# Side-chain requirements of a nanobody against a PadR-family protein

One leucine stood out on the target: set in a helix between an arginine and a glutamine, it was a hydrophobic side chain in polar company. It belonged to a transcription regulator PadR N-terminal domain-containing protein from Chloroflexota.

Target sequence: MRRRPGALLSIEASLLQAGLQLRLQGTPEFHGFMIAKEIKHQKEAKRYVTQGTLYRALNRMENAGLLTSRWEDPEISEREGRPRRRLYQVTASGEQALAKAKQTTPDRPQGLETRKAEN

Starting nanobody: EVQLVESGGGLVQPGGSLRLSCAASGSISGVFSKAWYRQAPGKGRELVAGILASGITAYADSVKGRFTISRDNAKNTLYLQMNSLRPEDTAVYYCAFMRPSKGTYSEPDYWGQGTLVTVSS

All structures and binding effects described here were computed, not measured. Residues were numbered sequentially along each chain, without an antibody scheme, and belong to the nanobody unless identified as the target's. Each round mutated the best design so far, the parent sequence, and was judged against it.

## 1. S54L+Y59F+T104H

S54L+Y59F+T104H was predicted to be helpful and became the parent sequence. The starting nanobody had lacked a reliable placement. Now L54 in CDR2 lay against target E95 and Q96, the F59 backbone hydrogen-bonded to target Q21, and H104 in CDR3 grazed target Q89. No mutation could be credited individually.

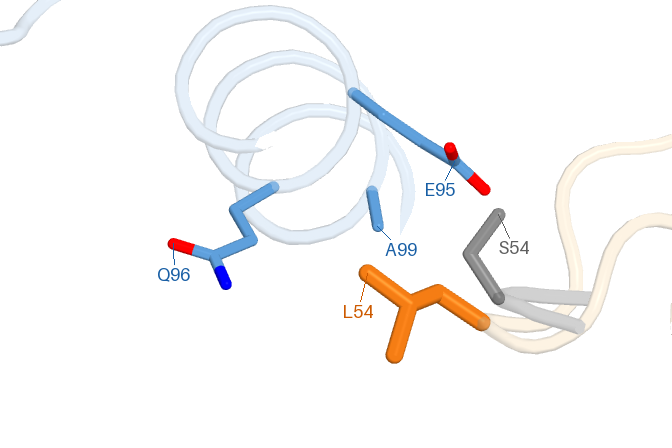
S54L beside target E95, Q96 and A99, with the old side chain gray, the new one orange and target residues blue. The close-ups each come from a single predicted structure, whose polar contacts are dashed; the description keeps to bonds found in a majority of the models.

## 2. F32Y+S33A+S106L

By the score, F32Y+S33A+S106L was superior, and it was retained. None of the replaced residues had made lasting contact. In a shifted pose, Y32 in CDR1 packed against and hydrogen-bonded to target R23 and E95, plausibly through its added hydroxyl. A33 brushed target L24, while L106 in CDR3 rested on target R23.

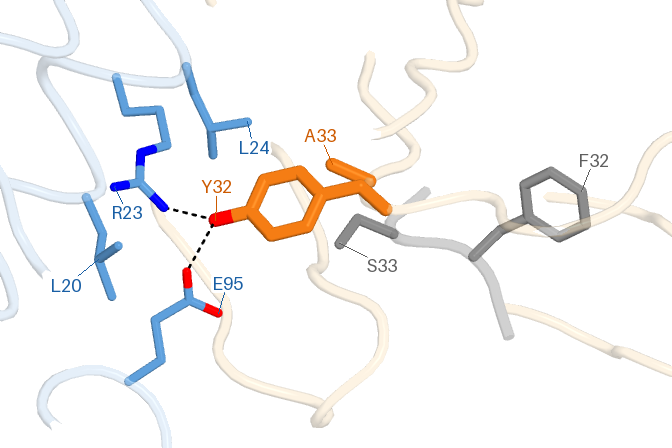
F32Y+S33A with target L20, R23, L24 and E95.

## 3. L52V+I56S

L52V+I56S was predicted to be very harmful and was discarded. In the parent's CDR2, L52 had covered target L20 and L24, and I56 had nestled among target L20, E95, L98 and A99. No credible pose remained, suggesting that this largely hydrophobic patch needed the nonpolar bulk that was removed.

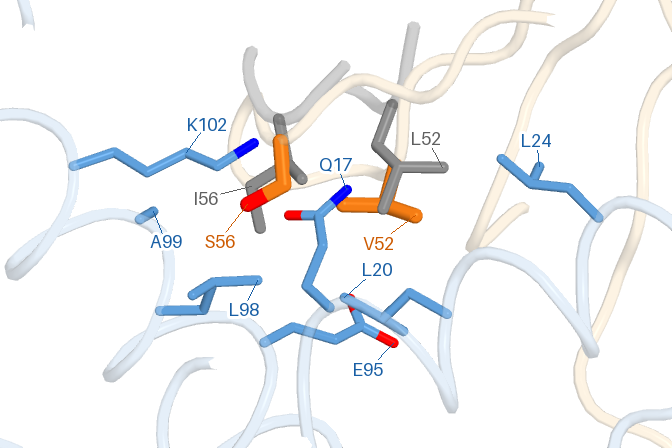
L52V+I56S with target L20, L24, L98 and A99.

## 4. F59L+H104G

The pair F59L+H104G was superior by the score and was carried forward. L59 kept the backbone hydrogen bond to target Q21. H104 had by now been packing on and hydrogen-bonding to target E29, whereas glycine only skimmed target R23, P28 and Q89. The pose shifted, however, and I56 reached target K102. Smaller side chains may have let the nanobody settle more favorably.

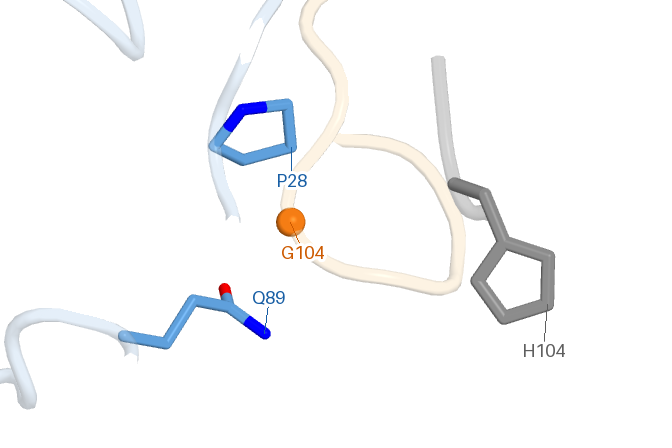
H104G with target P28 and Q89.

## 5. G50L+L59H+G103L

Severe harm was predicted for G50L+L59H+G103L, so the parent sequence stood. G50 had lain just within reach of target L24, G103 had grazed target P28 and Q89, and L59 had bonded to target Q21. The variant could not be placed reliably, perhaps because leucine did not fit where a glycine had been.

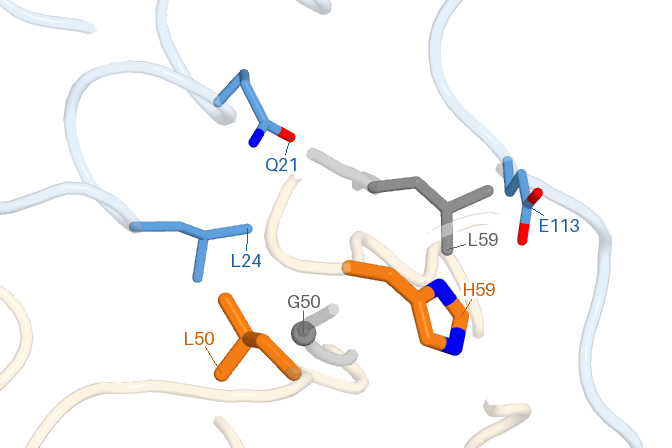
G50L+L59H with target Q21 and L24.

## 6. K34M+L54S

K34M+L54S was predicted to be harmless but offered no gain and was not adopted. Neither residue at position 34 engaged the target steadily. S54 gave up leucine's packing on target Q96 and A99 but stayed against target E95 and hydrogen-bonded to it, apparently an even exchange.

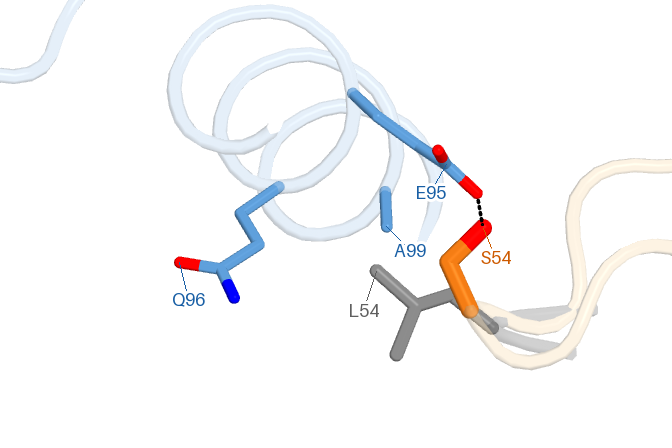
L54S with target E95, Q96 and A99.

## 7. G50D+L54P+A58M

The score placed G50D+L54P+A58M as far inferior. No dependable pose replaced the one in which L54 met the target's E95 helix and A58 met target Q21. A charge near target L24, a proline constraining CDR2 or crowding by methionine could each have been responsible.

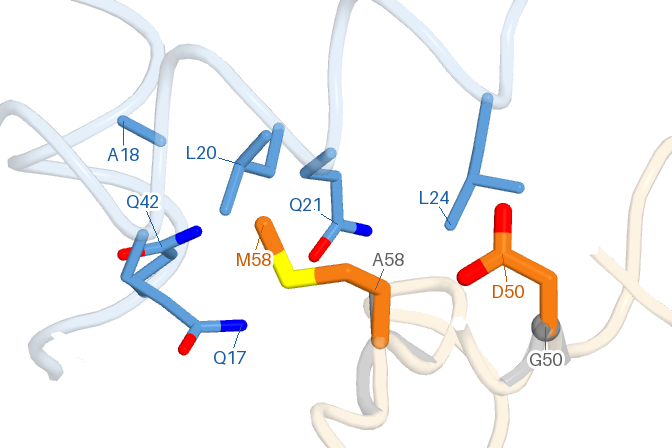
G50D+A58M with target Q17, L20, Q21 and L24.

## 8. V31I+L54S+I56V

V31I+L54S+I56V was predicted to be harmful. Position 31 remained without steady contact, and S54 only grazed target E95. V56 kept target L20 but lost target E95, L98, A99 and K102. Since L54S had been tolerated in round 6, the shorter side chain at 56 seemed the likeliest cause.

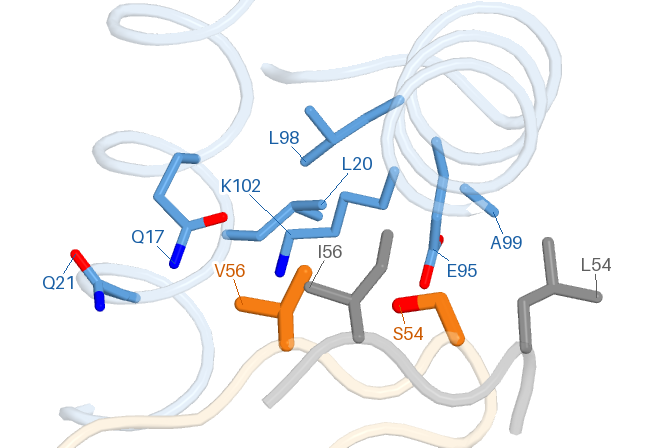
L54S+I56V with target L20, E95, L98, A99 and K102.

## 9. L52D+L54Q+A58N

With L52D+L54Q+A58N, the design was far inferior by the score. Nonpolar CDR2 residues that had packed on the target helices all became polar, and no convincing complex emerged. Aspartate seemed especially ill-suited to replace L52, because target L20 and L24 could not compensate for a buried charge.

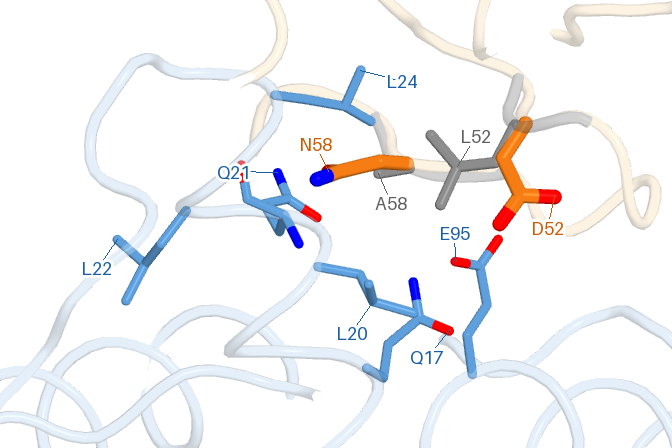
L52D+A58N with target L20, Q21 and L24.

## 10. Y32D+A33V

The CDR1 mutations Y32D+A33V were predicted to be strongly harmful. Tyrosine's hydrogen bonds and packing with target R23 and E95 gave way to a carboxylate near that same glutamate, a probable source of repulsion. The pose moved, and although V33 pressed on target L24 more fully than alanine had, this did not rescue the design.

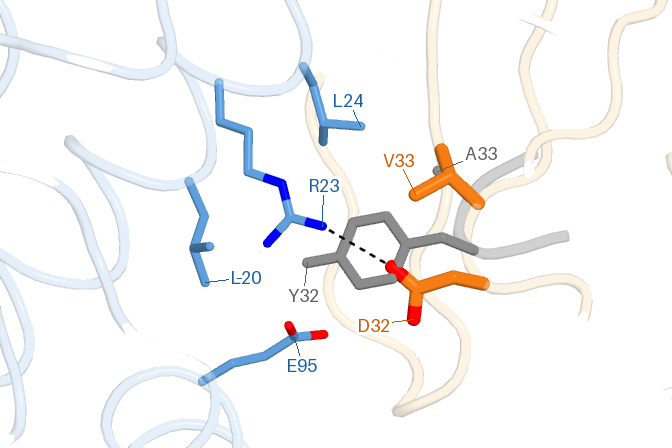
Y32D+A33V with target R23, L24 and E95.

## 11. A58N+G103Y+Y105V

A58N+G103Y+Y105V was inferior by the score. N58 kept alanine's packing on target Q21, hydrogen-bonded to it and reached target L24. Y103 lost glycine's faint contacts, while V105 lay on target P28 as tyrosine had. These contacts did not readily explain the decline.

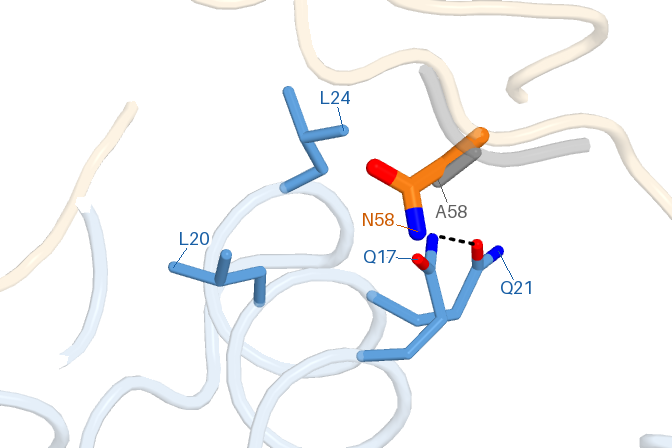
A58N with target Q17, L20, Q21 and L24.

## 12. G50Y+I56R+G104R

The prediction for G50Y+I56R+G104R was one of severe harm. Large side chains replaced glycines lying close to the target, and a charged one replaced I56 between target L20, L98 and K102. Crowding or unfavorable electrostatics might explain why no reliable pose was found.

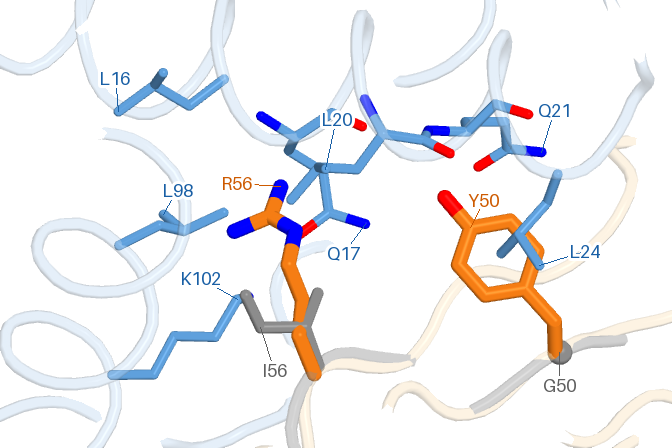
G50Y+I56R with target L20, L24, L98 and K102.

## 13. L54P+T57N+G104L

By the score, L54P+T57N+G104L was far inferior. The parent's T57 backbone had hydrogen-bonded to target Q17, but the variant had no trustworthy placement. Proline may have distorted CDR2, or leucine may have lacked room where G104 had skimmed target P28 and Q89.

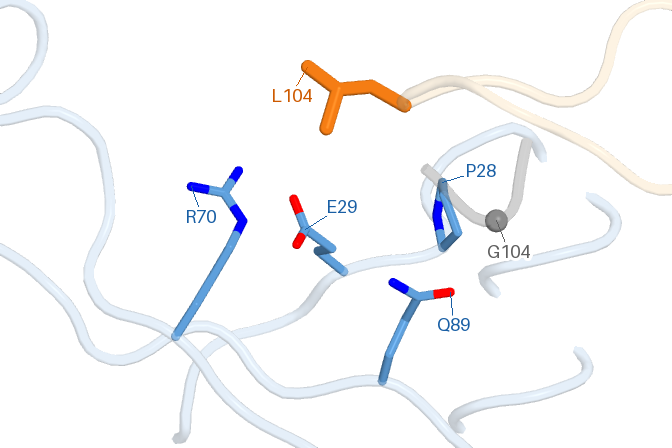
G104L with target P28, E29, R70 and Q89.

## 14. I56L+L59M+Y105N

I56L+L59M+Y105N was predicted to be harmful. L56 held target L98, A99 and K102 but lost target L20 and E95, and N105 merely brushed target P28, where tyrosine had packed. M59 preserved the backbone bond to target Q21, so poorer packing at 56 or 105 was the more plausible explanation.

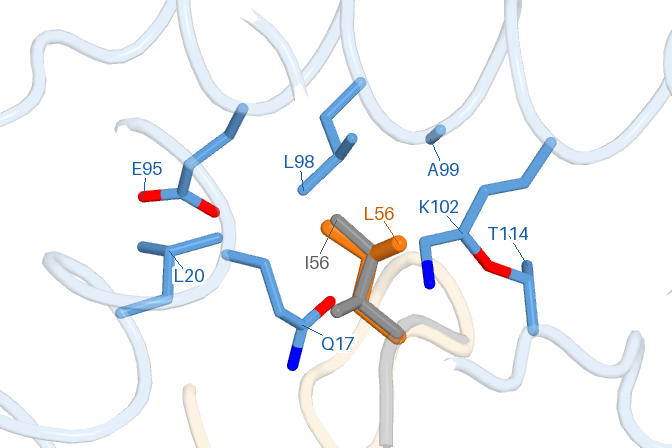
I56L with target L20, E95, L98, A99 and K102.

## 15. Y32N+A58S+G103D

The combination Y32N+A58S+G103D was far inferior by the score. N32 retained only a light touch on target E95. S58 left target Q21, which I56 picked up, to pack on target L24 and hydrogen-bond to target Q25, while D103 stayed peripheral. As in round 10, losing the tyrosine's interactions probably contributed.

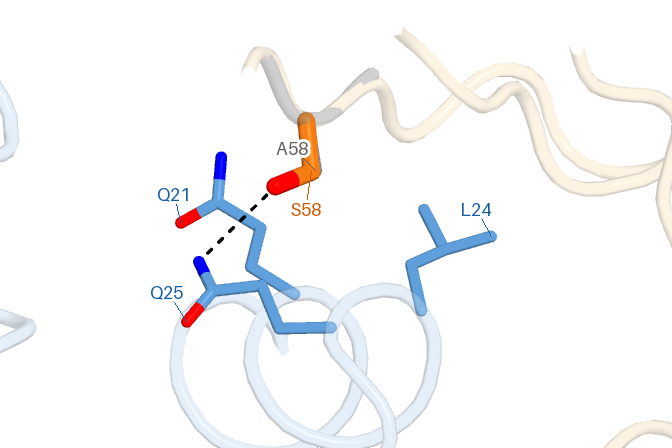
A58S with target Q21, L24 and Q25.

## 16. G50L+G104N

G50L+G104N was predicted to be very harmful. Both glycines had approached the target only lightly, G50 at target L24 and G104 around target P28, yet replacing them left no credible pose. Their value may have lain in small size or backbone freedom, though their effects could not be separated.

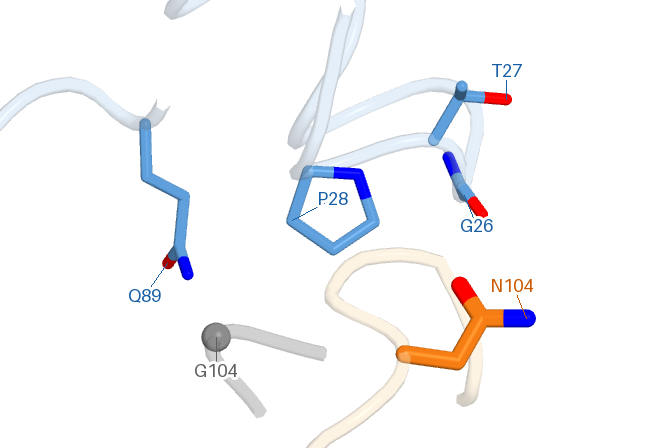
G104N with target G26, T27, P28 and Q89.

## 17. A33M+G103Y

The score rated A33M+G103Y far inferior. M33 packed on target L24, which alanine had only brushed, and Y103 remained marginal at target P28 and Q89. The pose shifted and I56 lost target K102, suggesting that added bulk had displaced the nanobody.

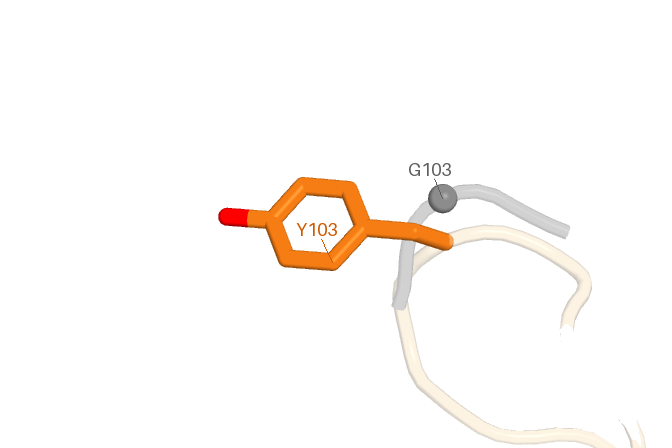
G103Y, with no target residue near enough to be drawn.

## 18. L54W+G103M+G104L

For L54W+G103M+G104L, great harm was predicted. Every mutation enlarged a side chain, whether facing target E95, Q96 and A99 or beside target P28 and Q89. The complex could no longer be modelled with confidence, consistent with limited room at one or both sites.

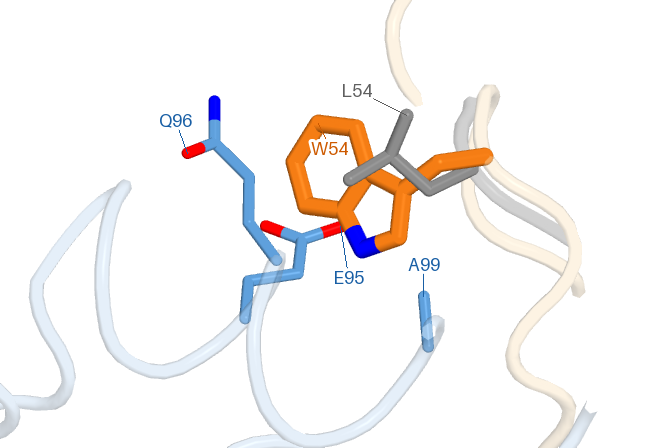
L54W with target E95, Q96 and A99.

## 19. Y32W+I56V+G103K

Y32W+I56V+G103K was far inferior by the score and yielded no dependable pose. Tryptophan lacked the hydroxyl that presumably linked Y32 to target R23 and E95, valine shortened I56, and lysine added bulk and charge to CDR3. Because a pose had survived I56V in round 8, the other mutations probably contributed.

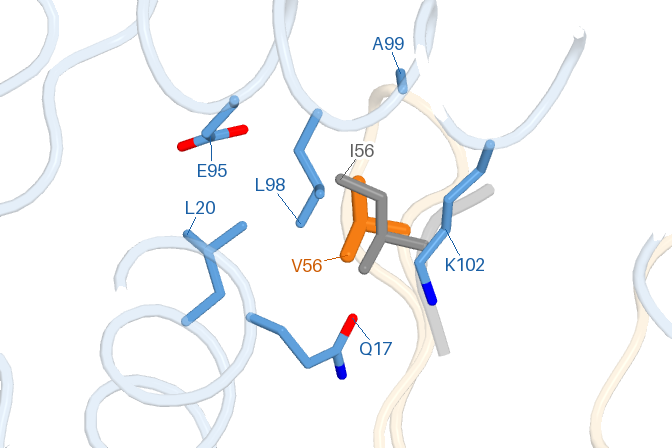
I56V with target L20, E95, L98, A99 and K102.

## The best design and the target's preferences

The round 4 design remained the best, carrying F32Y+S33A+S54L+Y59L+T104G+S106L. It was far superior to the start by the score, although its predicted interface was only moderately confident.

Final sequence: EVQLVESGGGLVQPGGSLRLSCAASGSISGVYAKAWYRQAPGKGRELVAGILALGITALADSVKGRFTISRDNAKNTLYLQMNSLRPEDTAVYYCAFMRPSKGGYLEPDYWGQGTLVTVSS

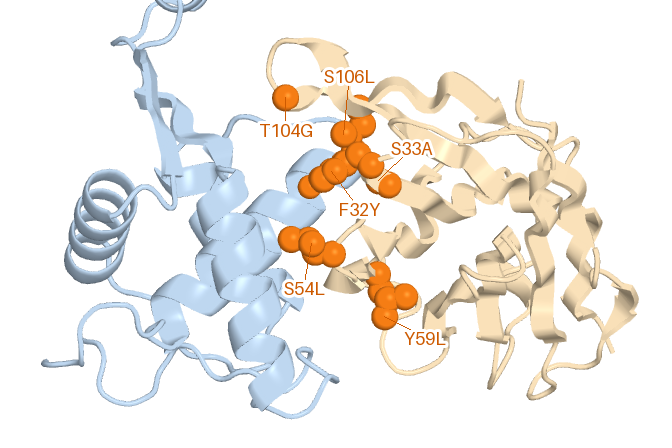
The whole final complex, with the target pale blue, the nanobody pale orange and side chains that differ from the start as orange spheres.

The predictions favored a hydrophobic CDR2 across the target helices, with leucine at 52 over target L20 and L24, and isoleucine at 56 spanning target L20 and the target's E95 to K102 stretch. They also favored tyrosine at 32, bridging target R23 and E95, and alanine at 58 against target Q21. Positions 57 and 59 bonded through the backbone, while 54 accepted leucine or, apparently, serine. Around this core, Y105 covered target P28, L106 met target R23 and L24, and framework L47 and D61 packed on target L24/Q25 and H41, respectively.

The predictions disfavored variants that shortened or charged 52 or 56, replaced Y32, put proline at 54, or enlarged A33 or the glycines at 50, 103 and 104. Because mutations came in groups, these preferences were inferences, but together they pointed to closely fitted nonpolar side chains at the center and small residues where the nanobody passed near the target.